Engineer: A binder has to cover nonpolar surface on its target while giving new partners to any polar groups it takes out of water. How does a nanobody manage that on the helices and loops of this HdeA/HdeB family protein from Nitrobacteraceae?

The target is: MKTRLIGAVATLLLLGATANAQTVTIDMRAVKCSQYLAMTPATSDKFSAWMSGWFSYQTNRTFVDLALHEKNVANVKDWCRSHQQASVMEGLQTTLGPK

The starting nanobody is: QVQLVESGGGLVQPGGSLRLSCAASGSIISSYGNGWYRQAPGKQRELVAHITRTDLTAYADSVKGRFTISRDNAKNTVYLQMNSLKPEDTAVYYCNEDHGDDGDDPFGNYGKYGSWGQGTQVTVSS

Modelled complex:
């Protein structure tokens, strides 16, 4: 007596390629100076650009002086070297937000 | 060769907790980004949590506030602490080590390249 032969077709691999549809988020306020200083140059540049945009919105600015941007990034990084456990957003406020 | 071995899965009641472990060999985890993914039957594999080389973390909205990714570099092990578990968390959980530059990038598309573990089953049922 022979039971059924089952031909299994492995199609599961095709379904795995199409979606990571769930929203994944990171809290940029939680980024510490120690983390910022340890980023690769490429990652650091992306993060610095995002922070510049965030800060520009807070000050109602839509223009970016490219040379000043580079200087401001260096100043924030210098502040961060002595404030490793502080947030980078605190460093932005302190170095770029004169009162 | 990099090998990743997941452990700590099992059956747990809703509201319970589990801690998943991912022991790595053949690599140094502090040099890479690491992630936890899950796949329920008939569904696509989805990112649950990611930790960058610099310890920045990202979470799926469905697990935020309940799950925590971490690592112990001395043990070469990545963890996923899962609290307040729900039936919807039922899946096979996979550990990933990202060998691409995206693993260090908080804006990156994680899990594109790298090594995967075999998975550990998590079942949340009353």

Analyst: However plausible they look, all the structures and binding effects here are computed, not measured. Numbering runs sequentially along each chain, with no antibody scheme. The starting design, our current lead, has no reliable placement on the target.

Engineer: The first round puts D105K in the binder's CDR3. What happens?

Analyst: It is predicted to be harmful. The charge flips from negative to positive, but neither version docks convincingly, so contacts cannot explain the loss.

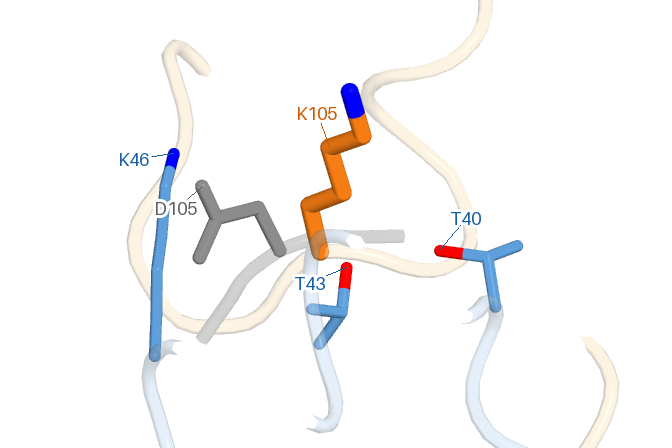
D105K with target T40, T43 and K46; close-ups show the old side chain in gray, the new one in orange and target residues in blue. Only one of the repeated predictions is pictured each time, with dashes for its possible hydrogen bonds; the text follows the consensus of the predictions, so the two can differ.

Engineer: What about T54K, in CDR2?

Analyst: It is inferior by the score. A long, positive side chain replaces a small hydroxyl-bearing one, and the binding position remains uncertain.

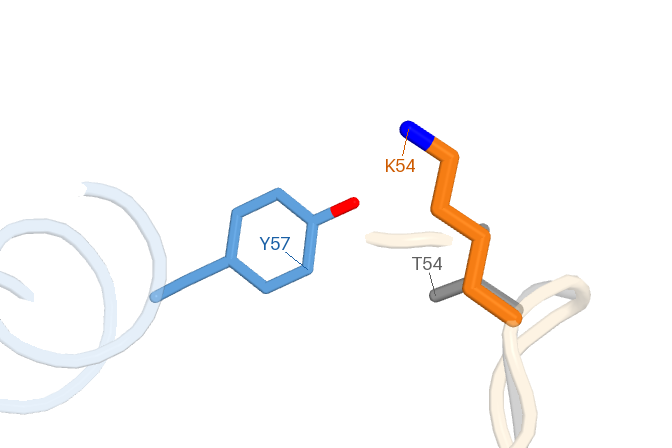
T54K with target Y57, the old binder laid onto the new pose.

Engineer: And D55E, next door?

Analyst: That is predicted to be harmless, though it isn't adopted. Glutamate keeps the charge and adds a carbon of reach, but only grazes target Q35.

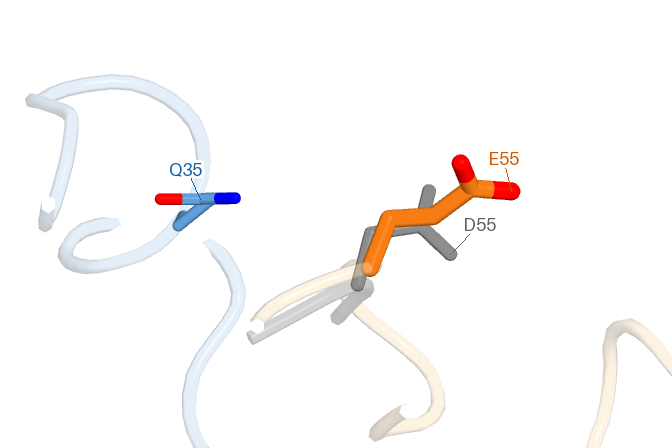
D55E with target Q35.

Engineer: How does L56Q+Y59D do, both in CDR2?

Analyst: The modelled interaction gets weaker. An aliphatic and an aromatic side chain give way to an amide and an acid. With no trustworthy structure, and both changing together, neither can be singled out.

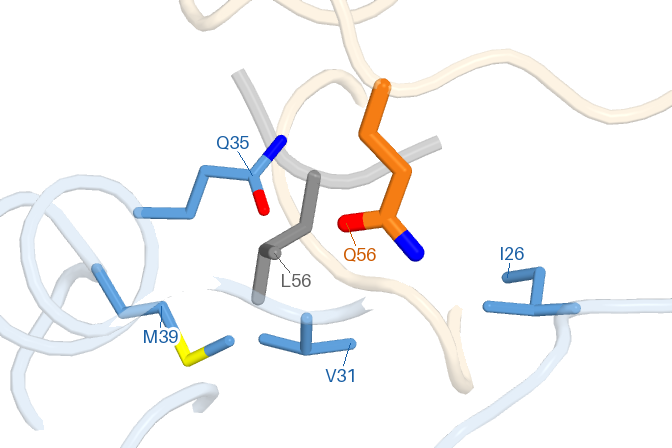
L56Q with target I26, V31, Q35 and M39.

Engineer: And Y59T+F107Q, spanning CDR2 and CDR3?

Analyst: The pair is predicted to be harmful. It removes two aromatic rings, which might cost useful nonpolar surface, but there are no dependable contacts to support that guess.

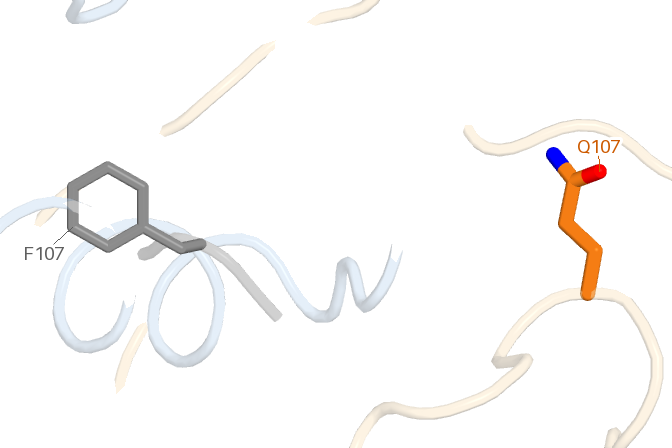
F107Q, the old binder laid onto the new pose, with no target residue near enough to draw.

Engineer: What does L56S+P106E do to those two loops?

Analyst: It is inferior to the start by the score. Both positions become more polar, and CDR3 loses a proline's backbone restraint. The docking stays unresolved, and so does the cause.

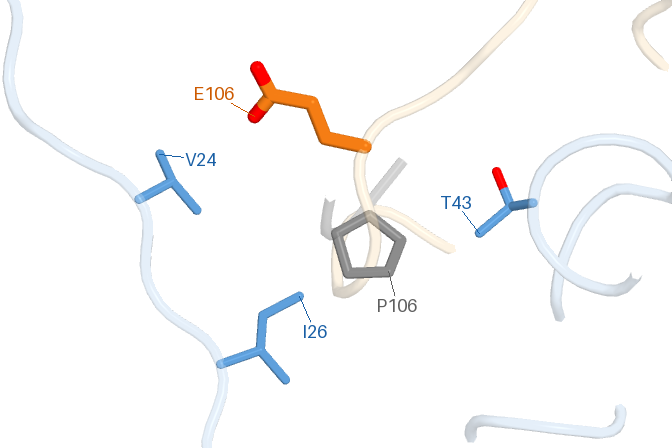
P106E with target V24, I26 and T43.

Engineer: Y59F alone?

Analyst: The modelled interaction is about unchanged. Removing the hydroxyl while keeping the ring leaves the binder without a settled position. The starting design is still the current lead.

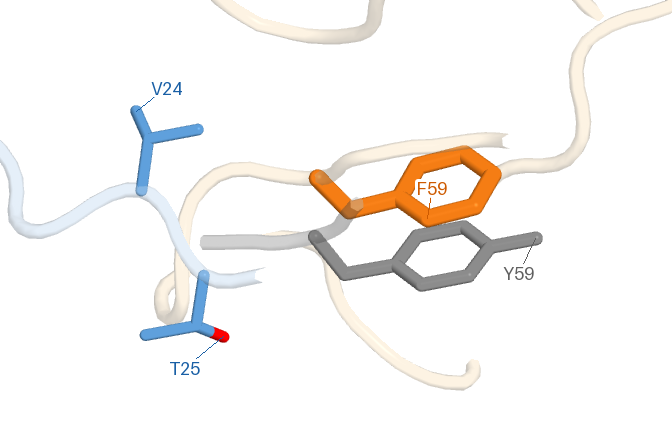
Y59F with target V24 and T25.

Engineer: How about Y59K+P106M?

Analyst: It is superior by the score and becomes the current lead. A defined interface now appears: binder K59 makes a backbone-to-backbone hydrogen bond with target T25, and binder M106 nestles against target I26, M28, T43 and F47. Flexible, nonpolar methionine plausibly suits that mostly hydrophobic patch, but the mutations arrive together, so the credit belongs to the pair.

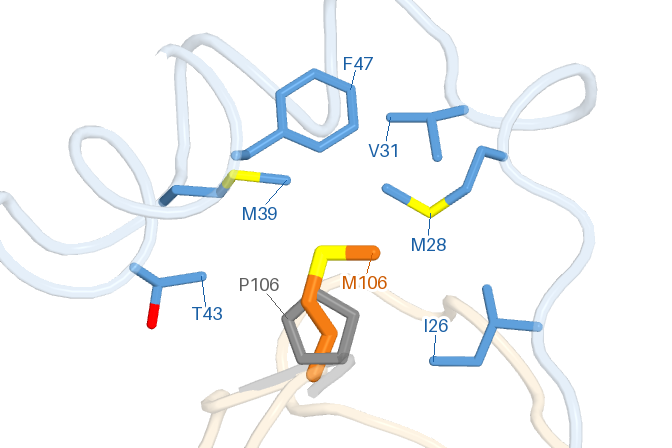
P106M with target I26, M28, V31, M39, T43 and F47.

Engineer: On that design, what does D102F do in CDR3?

Analyst: The modelled interaction weakens. The aspartate rests against target T40 and hydrogen-bonds to T40 and T43. A phenyl ring cannot replace those bonds, which may be why the variant has no reliable placement.

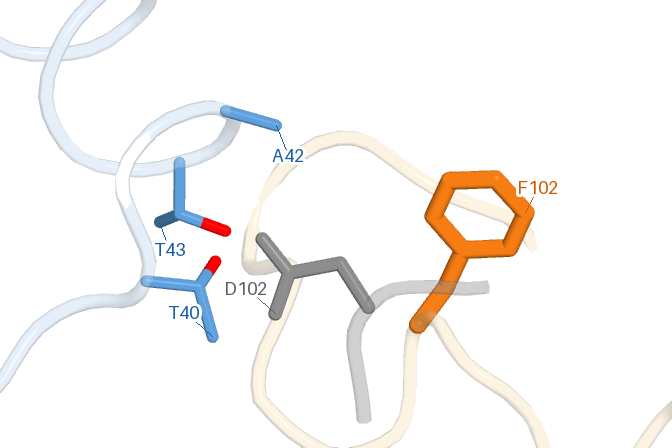
D102F with target T40, A42 and T43.

Engineer: And L56V, back in CDR2?

Analyst: The modelled interaction gets much stronger, making this the current lead. Leucine contacts target V31, whereas valine contacts both V31 and Q35, although binder D102 loses its hydrogen bond to target T40. The shorter side chain, branched at its beta carbon, may seat the loop better, but the contacts hardly explain so large a gain.

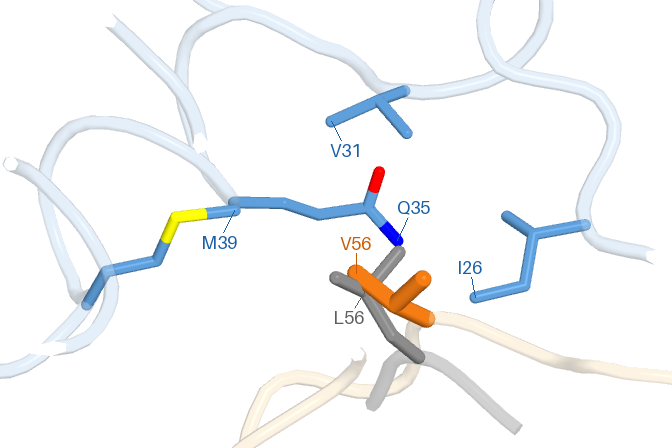
L56V with target I26, V31, Q35 and M39.

Engineer: What comes of M106L?

Analyst: It is predicted to be harmless, and methionine stays. Leucine keeps target I26 and F47 but gives up M28 and T43, while binder D104 now leans on T43. The patch seems to accept either nonpolar side chain.

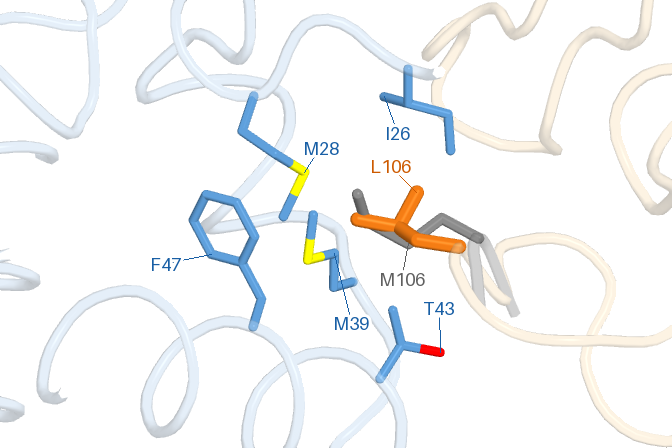
M106L with target I26, M28, M39, T43 and F47.

Engineer: The next round is G103P, in CDR3. What is the result?

Analyst: It is predicted to be helpful and joins the current lead. Neither glycine nor proline steadily touches the target, so the effect looks indirect, perhaps through stiffening the loop in a useful shape. Binder D102 regains its hydrogen bond and packing with target T40, while binder D104 loses a hydrogen bond to T43. Binder V56 also trades target Q35 for I26.

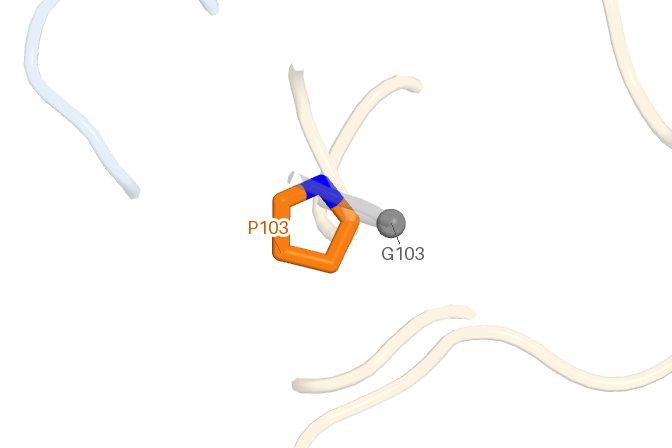
G103P, with no target residue near enough to draw.

Engineer: What about K59R?

Analyst: It is about level by the score, so lysine remains. Both make the same main-chain hydrogen bond with target T25, which needs no side-chain atoms and probably explains the tolerance.

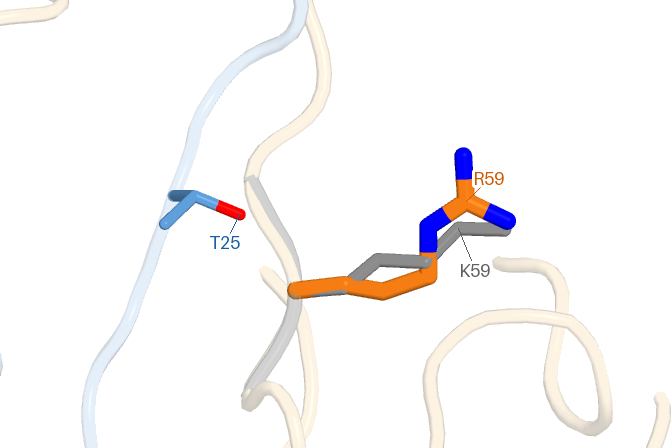
K59R with target T25, the old binder laid onto the new pose.

Engineer: And A58G, beside it?

Analyst: It is far inferior by the score. Alanine's methyl group sits against target I26, whereas glycine only skims V24, T25 and I26. Lost packing and a looser backbone are both possible causes. A new hydrogen bond from binder E46 to target Q22 does not compensate.

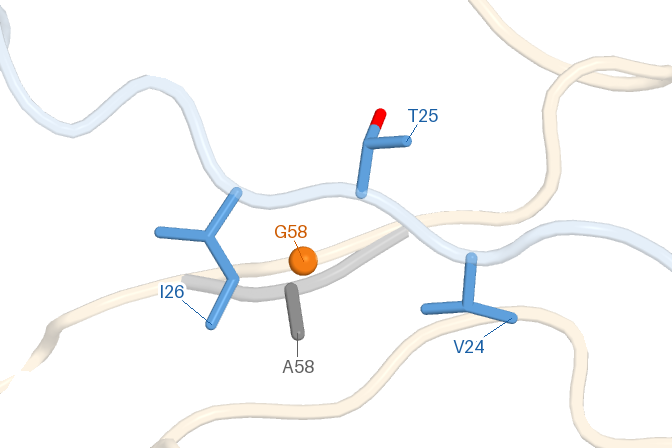
A58G with target V24, T25 and I26.

Engineer: How does F107N fare?

Analyst: The modelled interaction gets much weaker. The CDR3 ring lies against target M28, K46 and F47, and with asparagine the docking becomes uncertain. A small polar amide probably cannot cover that surface.

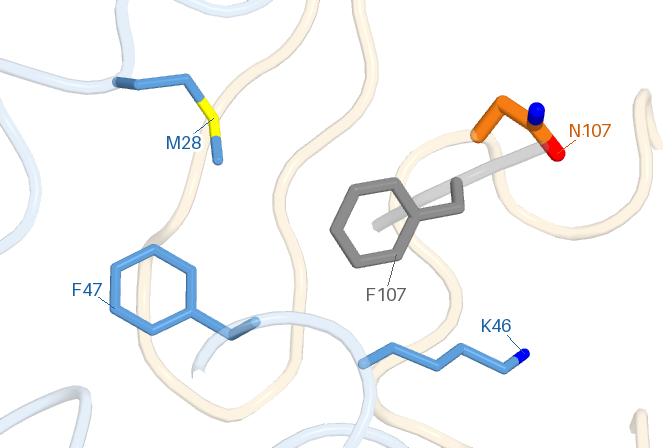
F107N with target M28, K46 and F47, the variant laid onto the earlier design's pose.

Engineer: What about A58T+D104N?

Analyst: It is predicted to be very harmful. In the current lead, binder A58 touches target I26, while binder D104 fits against target M39, T40 and T43 and hydrogen-bonds to the T40 backbone. The variant has no dependable placement. Threonine may crowd I26, or the amide may be a poorer acceptor than the carboxylate; this round cannot separate the two.

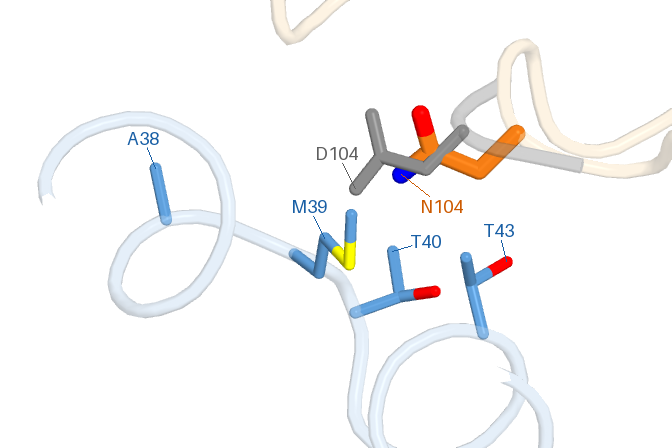
D104N with target A38, M39, T40 and T43, the variant laid onto the earlier design's pose.

Engineer: And D102A?

Analyst: By the score, it is far inferior. Alanine loses the hydrogen bonds to target T40 and T43 and keeps no steady contact. Binder D104 also loses its packing with target M39 and T43, and binder D105 its backbone hydrogen bond to T43. The aspartate seems to hold this stretch of CDR3 in place.

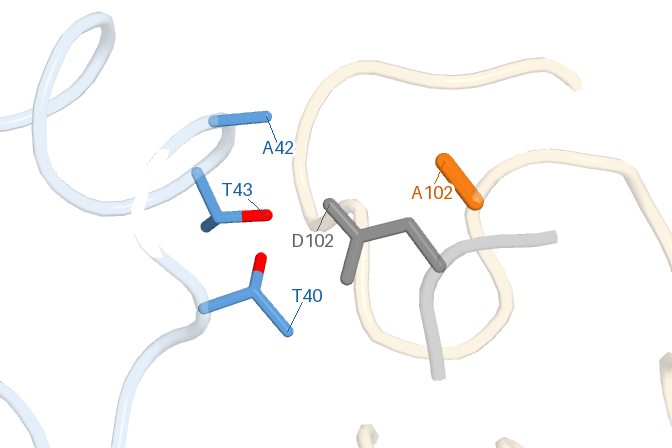
D102A with target T40, A42 and T43.

Engineer: What does T54N+M106L give?

Analyst: A weaker modelled interaction. Binder N54 keeps threonine's backbone hydrogen bond to target Q35 and its contact with A38, and adds a bond to the A38 backbone, but loses the packing against Q35. Binder L106 retains target I26, M28 and F47 but not T43, and binder V56 shifts from I26 to Q35. Since M106L alone is about neutral, T54N is the likelier cause, though that comparison predates G103P.

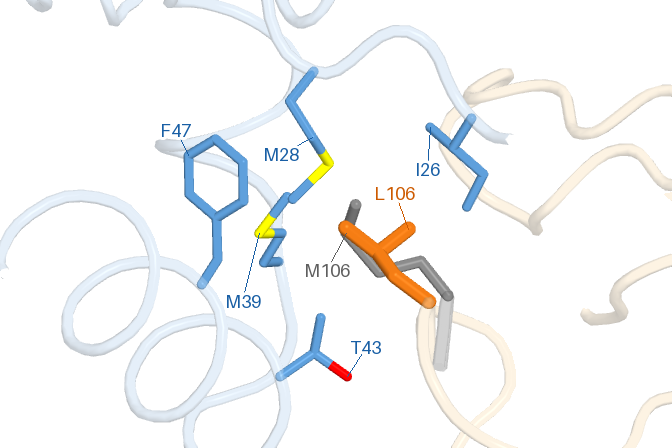
M106L with target I26, M28, M39, T43 and F47.

Engineer: And V56I?

Analyst: It is predicted to be harmless, and valine is kept. Isoleucine holds on to target V31 and exchanges I26 for Q35, while binder E46 gains a hydrogen bond to target Q22. Both residues are beta-branched, unlike leucine, which suggests that shape matters more than size here.

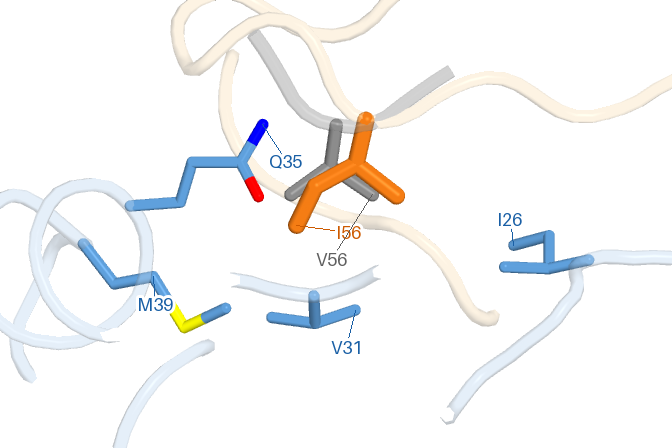
V56I with target I26, V31, Q35 and M39.

Engineer: Which design is best overall?

Analyst: The one carrying L56V+Y59K+G103P+P106M. It is far superior to the start by the score, with moderate confidence in its predicted interface.

Its sequence is: QVQLVESGGGLVQPGGSLRLSCAASGSIISSYGNGWYRQAPGKQRELVAHITRTDVTAKADSVKGRFTISRDNAKNTVYLQMNSLKPEDTAVYYCNEDHGDDPDDMFGNYGKYGSWGQGTQVTVSS

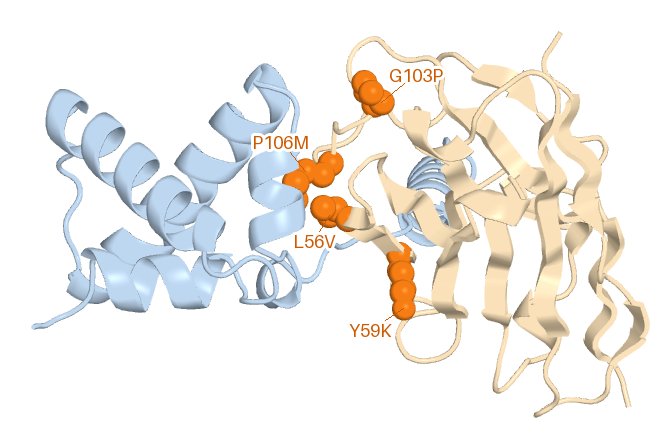
The whole final complex, with the target pale blue, the binder pale orange and side chains that differ from the start as orange spheres.

Engineer: So what does this target want from a binder?

Analyst: The predictions favor nonpolar cover for target I26, M28, V31 and F47. On the binder, that means valine or isoleucine at 56, alanine at 58, methionine or leucine at 106, and phenylalanine at 107.

They also favor hydrogen bonds around that patch. Binder K59 and D61 pair backbone to backbone with target T25 and T23, and arginine serves about as well at 59. The backbones of binder T54 and D55 bond to target Q35, and binder R53 bonds to the A38 backbone. In CDR3, aspartates at 102 and 104 engage target T40 and T43, with proline preferred over glycine between them.

The changes to avoid, by these predictions, are replacing D102 with a nonpolar residue, removing the methyl at 58, and exchanging the ring at 107 for an amide. A58T+D104N and T54N+M106L are also disfavored, though only as pairs.